The target is a winged helix-turn-helix domain-containing protein from Pseudomonadota, and the binder is a 64-residue miniprotein.

Target sequence: RARAEAGTEPQAAAPPAPRRAPDERRFAGFRLLPAERRLLDPAGAEVALTPMEFDLLLTLASNPGQVLTRDRLLRLTPGRPADPLDRSVDIRVTRLRRKLEPDPNNPTLIRTVRGQGYLFSPDG

Starting binder sequence, the first lead: QSPFASMREAIEVAIELIRRVSPEALERVRRGRRRIPSDDEYFDYLMDLYDELFEEDARRRRAQ

Here is the predicted structure of the unmutated complex.
């Protein structure tokens, strides 16, 4: 490369546009934005999620089509030992379904796999 | 495909989660019940409370 021997580079140049992390996720018209910790609905409005709801969704959406056990989902919560009687994941799934599913009683995005855990199916 | 047989079961589980994280918050649980007659709204109240308490507890444990 030819070096600018006498020059200082201009200081006014903006940095390159931030790289879009490949971790932006789209499903059912939603946009999940991990770096911003936001979820946008199909109309572009923000869906309010608690931090634990967001972390659960991010974990599920980052592993589409994979059955994630309740134990594995519990371990993604820092500082909390796994407890097979701990139903906190089931509670969070219930709230998350109420915010994402067209019919939370017949979920298509976050599916229960009996005896195993939960499965994220972004294609509905 | 609900993991709970009823909203009342979900409420009972939410209360137990709160008790495990912060037993002293049980007075807030009882006061919330008197102020929020709807089971759906009460469940949301409990889970907002649980997430608040859980985050505070996790932050304390991560402090150097």
């Amino acid at each position: 490369r030819a070096r600018a021997e006498a020059g200082t580079e201009p200081q006014a140049a903006a940095p390159p546009a931030p790289r879009r992390a490949p971790d932006e996720r789209r499903f059912a018209g939603f946009r999940l934005l991990p770096a911003e910790r936001r979820l946008l609905d199909p109309a572009g409005a923000e869906v309010a999620l608690t931090p634990m709801e967001f972390d659960l969704l991010l974990t599920l959406a980052s592993n589409p089509g994979q059955v994630l056990t309740r134990d594995r989902l519990l371990r993604l919560t820092p500082g909390r030992p796994a407890d097979p009687l701990d139903r906190s994941v089931d509670i969070r799934v219930t709230r998350l379904r109420r915010k994402l599913e067209p019919d939370p009683n017949n979920p298509t995005l976050i599916r229960t796999v009996r005896g195993q855990g939960y499965l994220f199916s972004p294609d509905g | 495909q609900s993991p709970f047989a009823s909203m009342r079961e979900a409420i009972e589980v939410a209360i137990e989660l709160i008790r495990r994280v912060s037993p002293e918050a049980l007075e807030r649980v009882r006061r919330g019940r008197r102020r929020i007659p709807s089971d759906d709204e009460y469940f949301d109240y409990l889970m907002d409370l649980y997430d608040e308490l859980f985050e505070e507890d996790a932050r304390r444990r991560r402090a150097q």

Every structure and every outcome below is computed, not measured, so experiments could turn out differently.

The first design makes two changes on the binder's third helix, F43A and Y50F. Phe43 packs against Ile91, Thr94 and Arg95 of the target, while Tyr50 only grazes Met52, Ser88 and Arg92. Together, F43A and Y50F are expected to leave affinity for the target intact, so the current lead stays as it is. Ala43 no longer reaches the target in any lasting way, and Phe50 now sits against Ser88. Nearby, the binder's Leu17 picks up Leu85, while Val13 loses Ile91 and Asp51 loses its packing on Thr50. The small gains may offset the lost ring at 43, but with two changes at once their separate effects stay hidden.

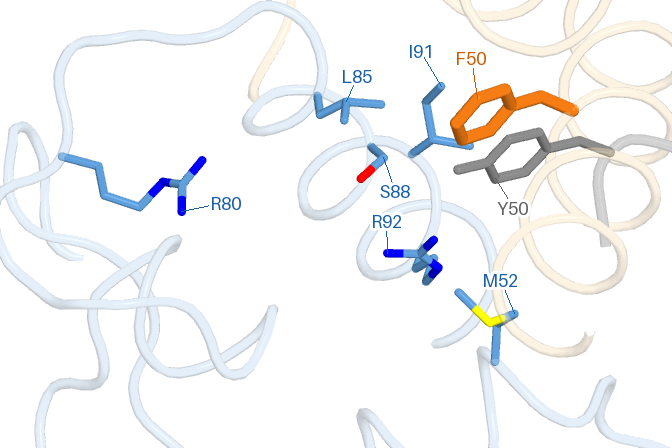
Close-up of Y50F with target residues Met52, Arg80, Leu85, Ser88, Ile91 and Arg92; the old side chain is gray, the new one orange and the target blue. These views use one predicted model apiece and draw its polar contacts as dashes; the text goes by what most predictions agree on, which may be fewer bonds.

The next design combines A5P, in the binder's N-terminal loop, with M47A, in the middle of helix 3. Ala5 has no lasting contact with the target; Met47 lies on Ile91 and Arg95. For the A5P and M47A variant, predicted affinity for the target relative to the current lead rises by a large margin, and both changes are carried forward. Pro5 touches nothing on the target, and Ala47 keeps only Arg95. Around them, Asp40 now packs on Arg98 and Asp44 on Arg95, although Gln1 gives up its packing on Pro107 and its side-chain hydrogen bond to the backbone of Thr112. A shorter side chain at 47 may let the neighboring acids sit closer to the arginines, but this pair alone cannot say which change matters.

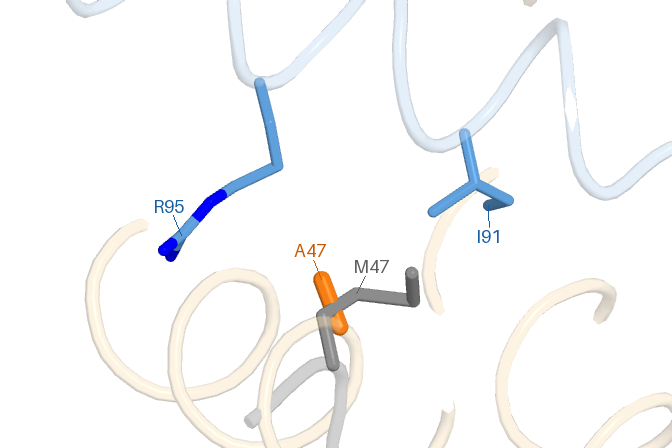
Close-up of M47A with target residues Ile91 and Arg95.

Position 47 changes again, this time by A47E. In the current lead, Ala47 packs on Arg95, a positively charged residue that might seem to invite an acid. Incorporating A47E is nonetheless predicted to reduce affinity greatly, and the lead is unchanged. The model no longer places residue 47 against the target with any confidence, so there are no new contacts to read. Size is the likelier problem: both longer side chains tried here, Met and Glu, rank below Ala, and Asp44 and Asp48 already supply negative charge to Arg95.

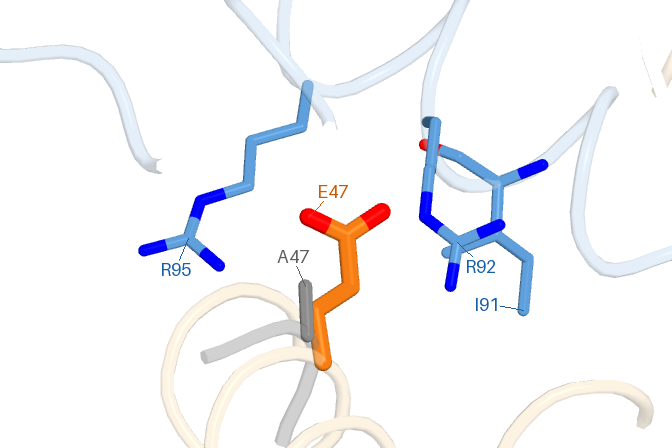
Close-up of A47E with target residues Ile91, Arg92 and Arg95.

Attention moves to the N-terminal loop with P3E. Pro3 makes a hydrogen bond from its backbone to Arg87 and packs on Asp90. P3E is predicted to leave binding to the target unchanged, and the lead keeps Pro3. Glu3 retains the backbone bond and adds a good deal: a salt bridge with Arg97, hydrogen bonds to Thr112 and Tyr118, and packing on both of those residues. It also brings its negative charge near Asp90, and Gln1 loses its backbone hydrogen bonds to Arg97 and Thr112. The new contacts probably do little more than replace the old ones.

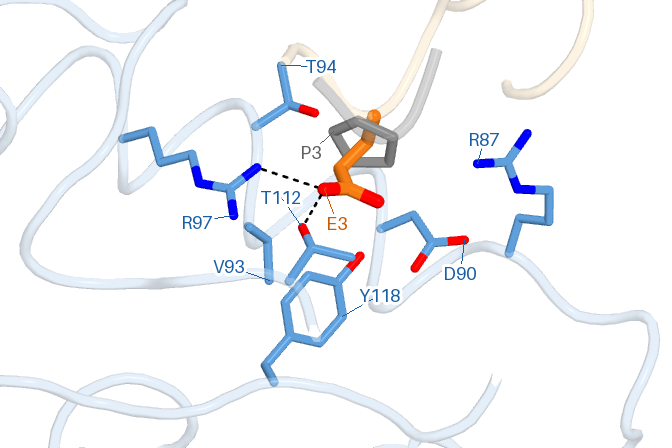
Close-up of P3E with target residues Arg87, Asp90, Val93, Thr94, Arg97, Thr112 and Tyr118.

Toward the end of helix 3, one design carries F54Y and E55K. Phe54 packs on Met52, Thr77 and Arg80, and Glu55 merely brushes Pro51 and Met52. The F54Y and E55K pair appears, in the model, to impair binding to the target, and neither change is kept. Tyr54 holds all three of Phe54's contacts and gains a side-chain hydrogen bond to the backbone of Pro78, while Lys55 scarcely meets Pro51. Farther up the helix, Asp40 loses its salt bridge with Arg98. Swapping an acid for a base beside a target surface rich in arginine may cost something, but the two changes are not separated here.

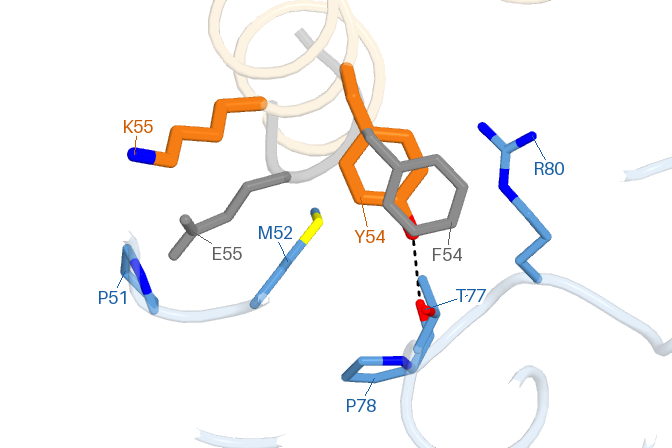
Close-up of F54Y and E55K with target residues Pro51, Met52, Thr77, Pro78 and Arg80.

D57G comes next, also on helix 3. Asp57 makes no lasting contact with the target. Introduce D57G and what you get, by prediction, is a decline in binding, so Asp57 stays. Gly57 does not touch the target either, and the visible loss is elsewhere: Asp44 no longer packs on Arg95. Glycine is flexible and tends to weaken helices, so the likely cost is to the helix that carries the contacts and not to any contact at 57 itself.

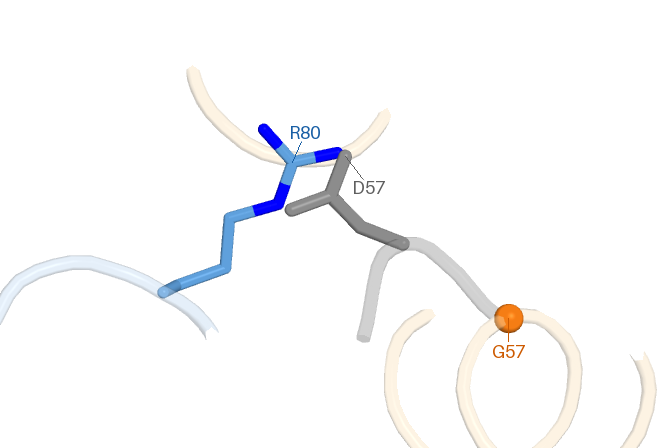
Close-up of D57G with target residue Arg80.

Near the start of helix 3, D40Q removes a charge while keeping a polar side chain. Asp40 packs on Arg98 and forms a salt bridge with it. D40Q in the binder is expected to leave affinity for the target intact, and the lead keeps Asp40. Gln40 still packs on Arg98 but has no salt bridge, and Gln1 regains its packing on Pro107. Arg98 also pairs with Asp44, which may be why the charge at 40 can be spared.

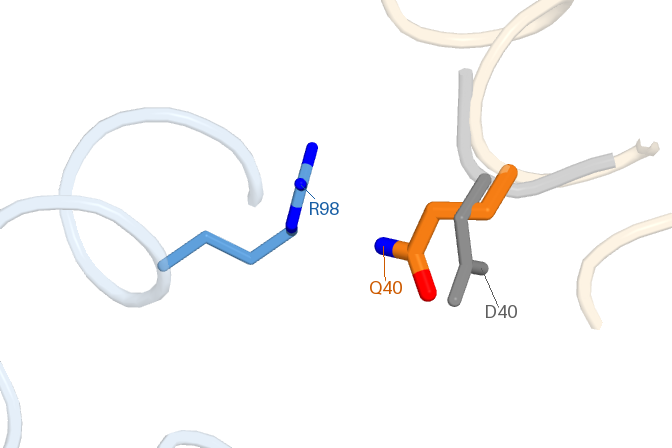
Close-up of D40Q with target residue Arg98.

The following design joins V21K, at the end of helix 1, with D51W on helix 3. Val21 has no lasting contact. Asp51 is busy: it hydrogen-bonds to Thr50, packs on Thr50 and Met52, and forms a salt bridge with Arg92, though it also sits near the like-charged Glu53. For the V21K and D51W variant, predicted affinity for the target relative to the current lead falls, and neither change is adopted. Lys21 still touches nothing, while Trp51 keeps only the packing on Met52. Losing an acid that serves both a threonine and an arginine is a plausible cause, although V21K cannot be ruled out as a contributor.

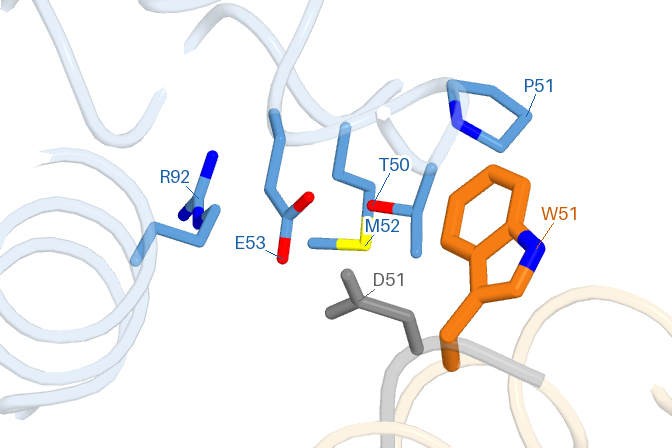
Close-up of D51W with target residues Thr50, Pro51, Met52, Glu53 and Arg92.

P5A puts the starting residue back in the N-terminal loop while Ala47 remains in place. Pro5 has no lasting contact with the target. Incorporating P5A is predicted to boost affinity, and the new lead carries Ala5. Ala5 makes no contact either, and nothing else at the interface shifts, so the contacts do not explain the gain; proline's stiffness may simply suit this loop less well. The result also sheds light on the earlier pair. With Ala47 present, Ala5 ranks above Pro5, so the large gain seen there most likely belongs to M47A.

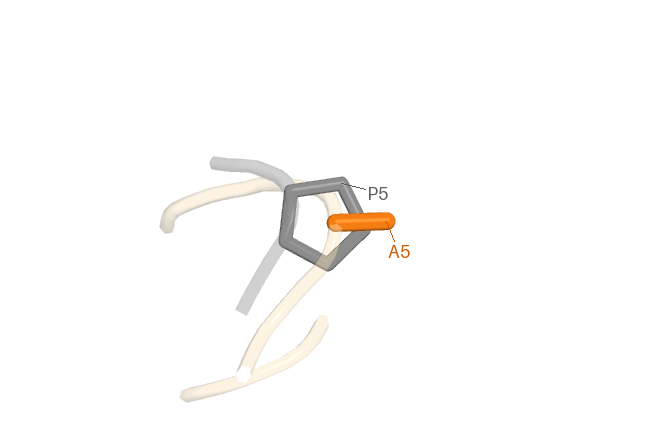
Close-up of P5A, where no target residue is close enough to be drawn.

One design pairs F4N in the loop with E55W on helix 3. Phe4 packs on Arg87, Asp90 and Ile91, whereas Glu55 has no lasting contact in the current lead. The F4N and E55W pair is predicted to weaken binding to the target severely, and the lead stands. Neither Asn4 nor Trp55 settles on the target. Gln1 loses its backbone hydrogen bonds to Arg97 and Thr112, and Pro3 loses its own to Arg87; a hydrogen bond from Tyr50 to Arg80 is the only gain. Small, polar Asn cannot replace the broad packing of Phe, which is the probable reason, but the tryptophan arrives at the same time.

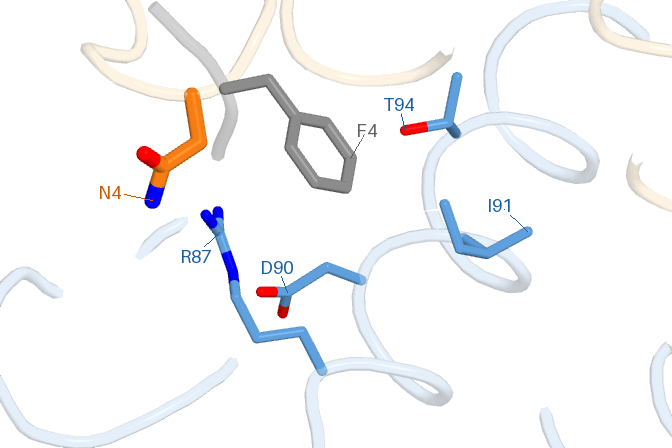
Close-up of F4N with target residues Arg87, Asp90, Ile91 and Thr94.

F54E returns to the lower part of helix 3. Phe54 packs on Met52, Thr77 and Arg80. F54E appears, by prediction, to improve binding to the target, and it joins the lead. Glu54 stays on Met52 and Arg80, lets go of Thr77, and forms a salt bridge with Arg80; Phe43 also gains packing on Arg98. The new charge pairing could help, but so could the mere removal of a large greasy ring, and this design does not tell the two apart.

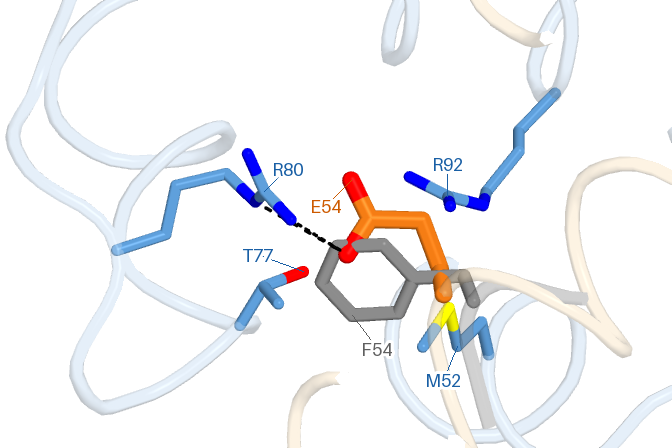
Close-up of F54E with target residues Met52, Thr77, Arg80 and Arg92.

F4M tests the loop phenylalanine alone. Phe4 still packs on Arg87, Asp90 and Ile91, and methionine is also hydrophobic and of fair size. Introduce F4M and what you get, in the model, is a large decline in binding, so Phe4 stays. Met4 finds no lasting place on the target, and the backbone hydrogen bonds of Gln1 and Pro3 vanish again, just as they do with Asn4. Hydrophobic character alone seems not to be enough; the flat, rigid aromatic ring is probably what holds this loop in place.

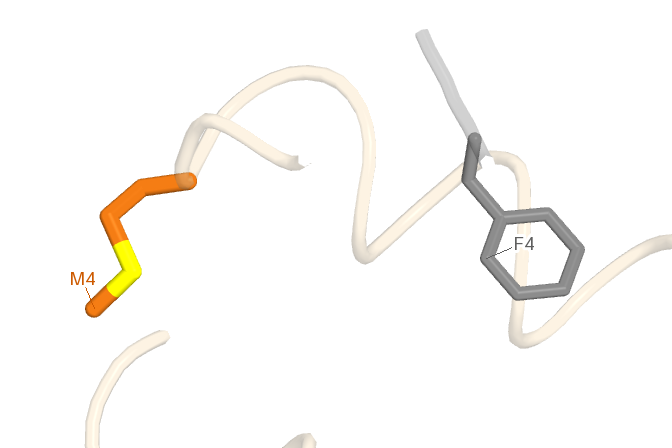
Close-up of F4M, with the old binder laid onto the new pose and no target residue close enough to be drawn.

D57E revisits the position where glycine was tried. Asp57 has no lasting contact with the target. D57E in the binder is expected to leave affinity for the target intact, and the lead keeps Asp57. Glu57 makes no contact of its own, though the neighboring Glu55 now packs on Met52. Glutamate keeps the charge and is comfortable in a helix, which fits the idea that this site asks for a sound helix more than for a particular contact.

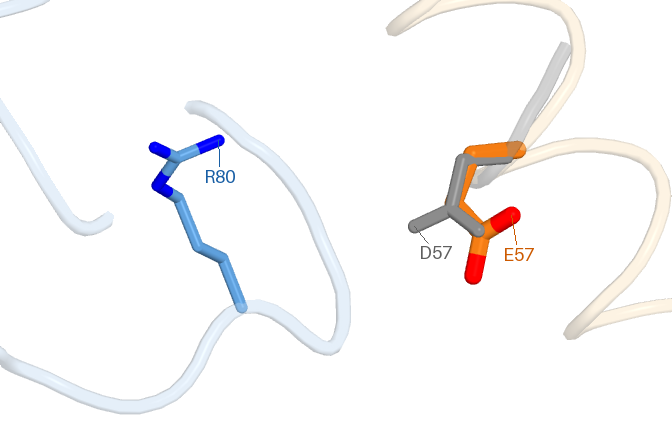
Close-up of D57E with target residue Arg80.

Near the C-terminal end of helix 3, R62N trades a long charged side chain for a short neutral one. Arg62 only skims Pro78. For the R62N variant, predicted affinity for the target relative to the current lead stays level, and the change is not carried forward. Asn62 loses even that slight touch, with nothing else altered. A side chain that contributes so little can probably be replaced at little cost.

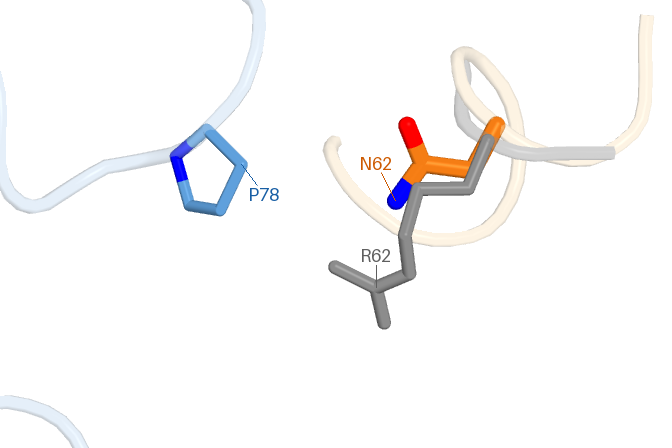
Close-up of R62N with target residue Pro78.

S2K places a positive charge in the N-terminal loop. Ser2 has no more than a glancing contact with Arg97. Incorporating S2K is predicted not to alter affinity, and Ser2 remains. Lys2 is just as loosely placed, touching Arg97 and Asn105 lightly, while Gln1 loses its backbone hydrogen bond to Arg97. A lysine facing an arginine is not an obvious match, but the side chain is probably too loosely held for the repulsion to count.

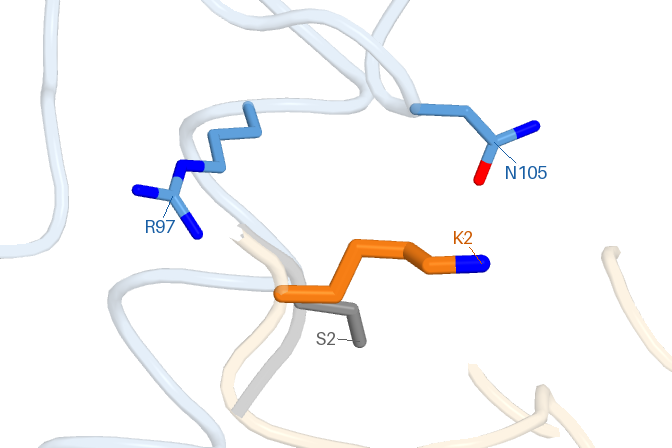
Close-up of S2K with target residues Arg97 and Asn105.

E54A asks what the glutamate in the current lead is worth. Glu54 packs on Met52 and Arg80 and forms a salt bridge with Arg80. E54A is predicted to leave binding to the target unchanged, so the lead keeps Glu54. Ala54 retains only the packing on Met52. Since alanine does as well without any salt bridge, the earlier gain from F54E probably owes more to losing the bulky aromatic ring than to winning a charge pair.

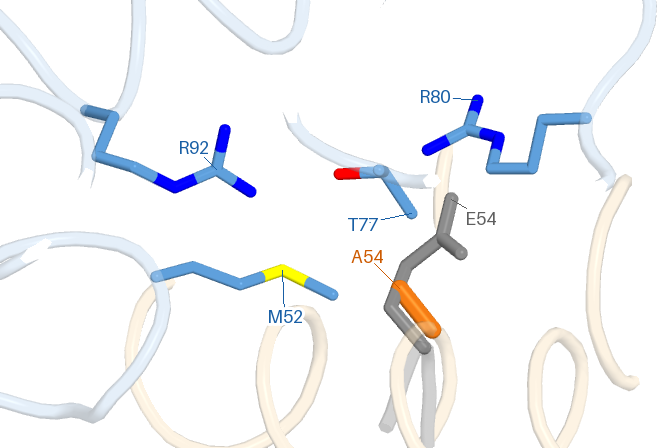
Close-up of E54A with target residues Met52, Thr77, Arg80 and Arg92.

S2T and F43Y come together in the next design. Ser2 touches Arg97 lightly, and Phe43 packs on Ile91, Thr94, Arg95 and Arg98. The S2T and F43Y pair appears, in the model, to impair binding to the target, and both are set aside. Thr2 grazes Arg97, Asn105 and Thr112. Tyr43 keeps all of Phe43's packing and adds a side-chain hydrogen bond to the backbone of Ile91, and Leu17 gains Ile91 as well. On paper the interface looks richer, so the contacts do not explain the decline, and either change could be behind it.

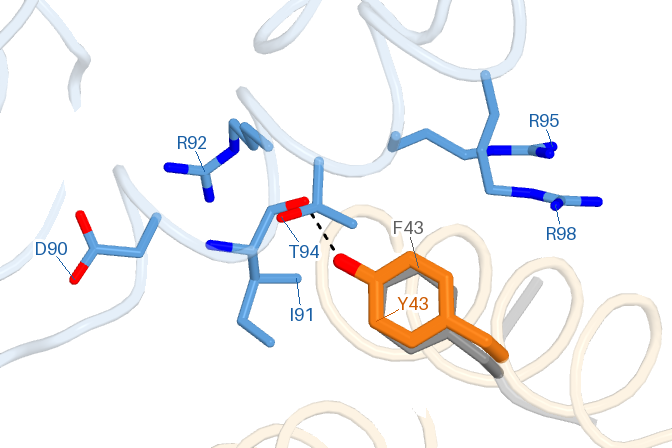
Close-up of F43Y with target residues Asp90, Ile91, Arg92, Thr94, Arg95 and Arg98.

Another pair follows, P3A in the loop and A14R on helix 1. Pro3 makes its backbone hydrogen bond to Arg87 and packs on Asp90; Ala14 lightly touches Ile91. Introduce P3A and A14R and what you get, by prediction, is a large decline in binding, so the lead is untouched. Neither new residue is placed reliably, which leaves no contacts to interpret. A long, positively charged arginine beside Ile91, on a surface already crowded with arginines, is a plausible culprit, but P3A may share the blame.

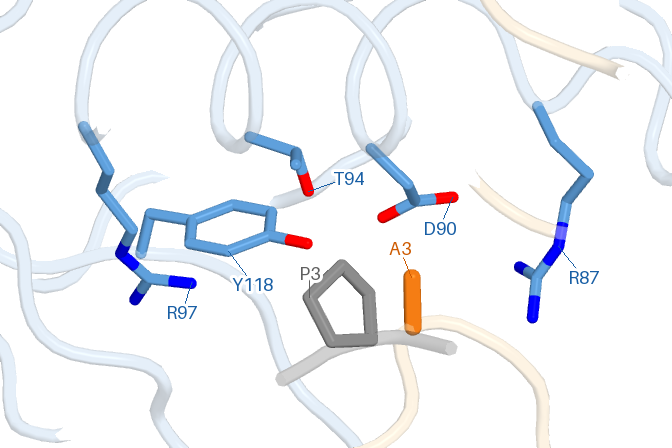
Close-up of P3A with target residues Arg87, Asp90, Thr94, Arg97 and Tyr118.

The last design joins A14L on helix 1 with D40E on helix 3. Ala14 brushes Ile91, and Asp40 packs on Arg98 and pairs with it in a salt bridge. A14L and D40E in the binder are expected to leave affinity for the target intact, and neither is adopted. Leu14 now packs properly on Ile91, while Glu40 still packs on Arg98 but without the salt bridge. The added hydrophobic contact may balance the lost charge pair, though the salt bridge at 40 already looked dispensable when Gln stood there.

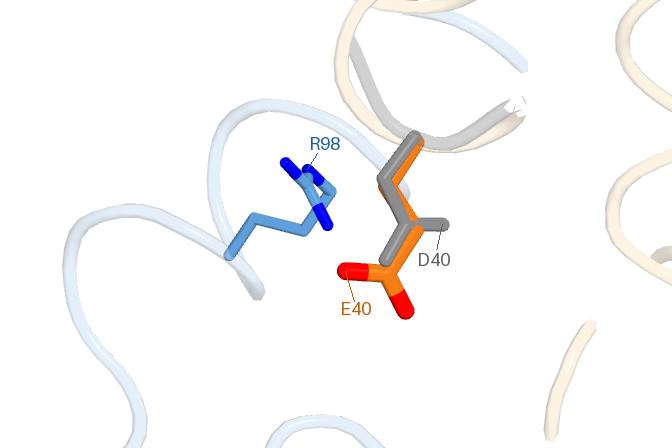
Close-up of D40E with target residue Arg98.

The best design overall is therefore the lead that has stood since F54E. It differs from the start by only two changes, M47A and F54E, and is predicted to bind far better than the starting design, with a confidently modelled interface.

Final binder sequence: QSPFASMREAIEVAIELIRRVSPEALERVRRGRRRIPSDDEYFDYLADLYDELEEEDARRRRAQ

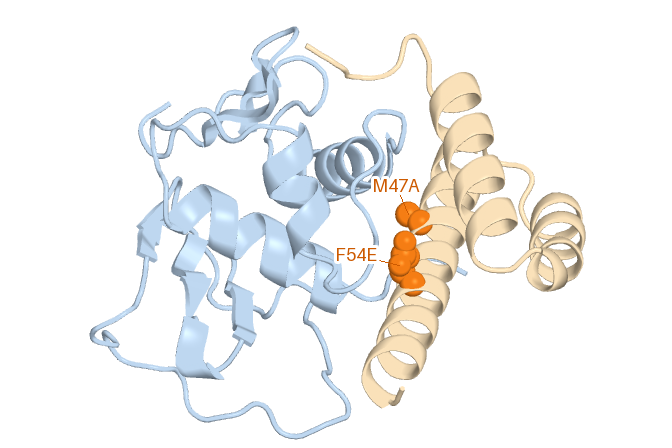
The whole final complex, with the target pale blue, the binder pale orange and the side chains that differ from the start as orange spheres.

What this target wants, as far as the predictions go, is a binder that suits a surface full of arginines. Position 4 is the clearest anchor: it favors phenylalanine, packed on Arg87, Asp90 and Ile91, and methionine fails there on its own. Position 47, facing Arg95, favors a small side chain; alanine outranks both methionine and glutamate. Around it, Asp44 and Asp48 pair with Arg95, Asp44 also with Arg98, and Glu9 with Arg87. These acids look well matched to the target, although none of them is varied here.

Position 51 seems to favor an acid that can reach Thr50 and Arg92, with the reservation that tryptophan was tried only alongside V21K. Position 54 favors glutamate or alanine over phenylalanine, so the aromatic ring is best avoided and the salt bridge to Arg80 is optional. Position 57 needs no contact but disfavors glycine. Position 40 tolerates a loss of its salt bridge, and positions 2 and 62 accept at least one substitution each without a predicted cost. Position 3 accepts glutamate, while alanine there remains in doubt because it came with A14R.

The predictions therefore favor keeping Phe4 and the acids that face the arginines, keeping position 47 small, and avoiding bulk at 47 and 54. They also caution against counting contacts: several designs gain hydrogen bonds or salt bridges without any predicted gain in affinity.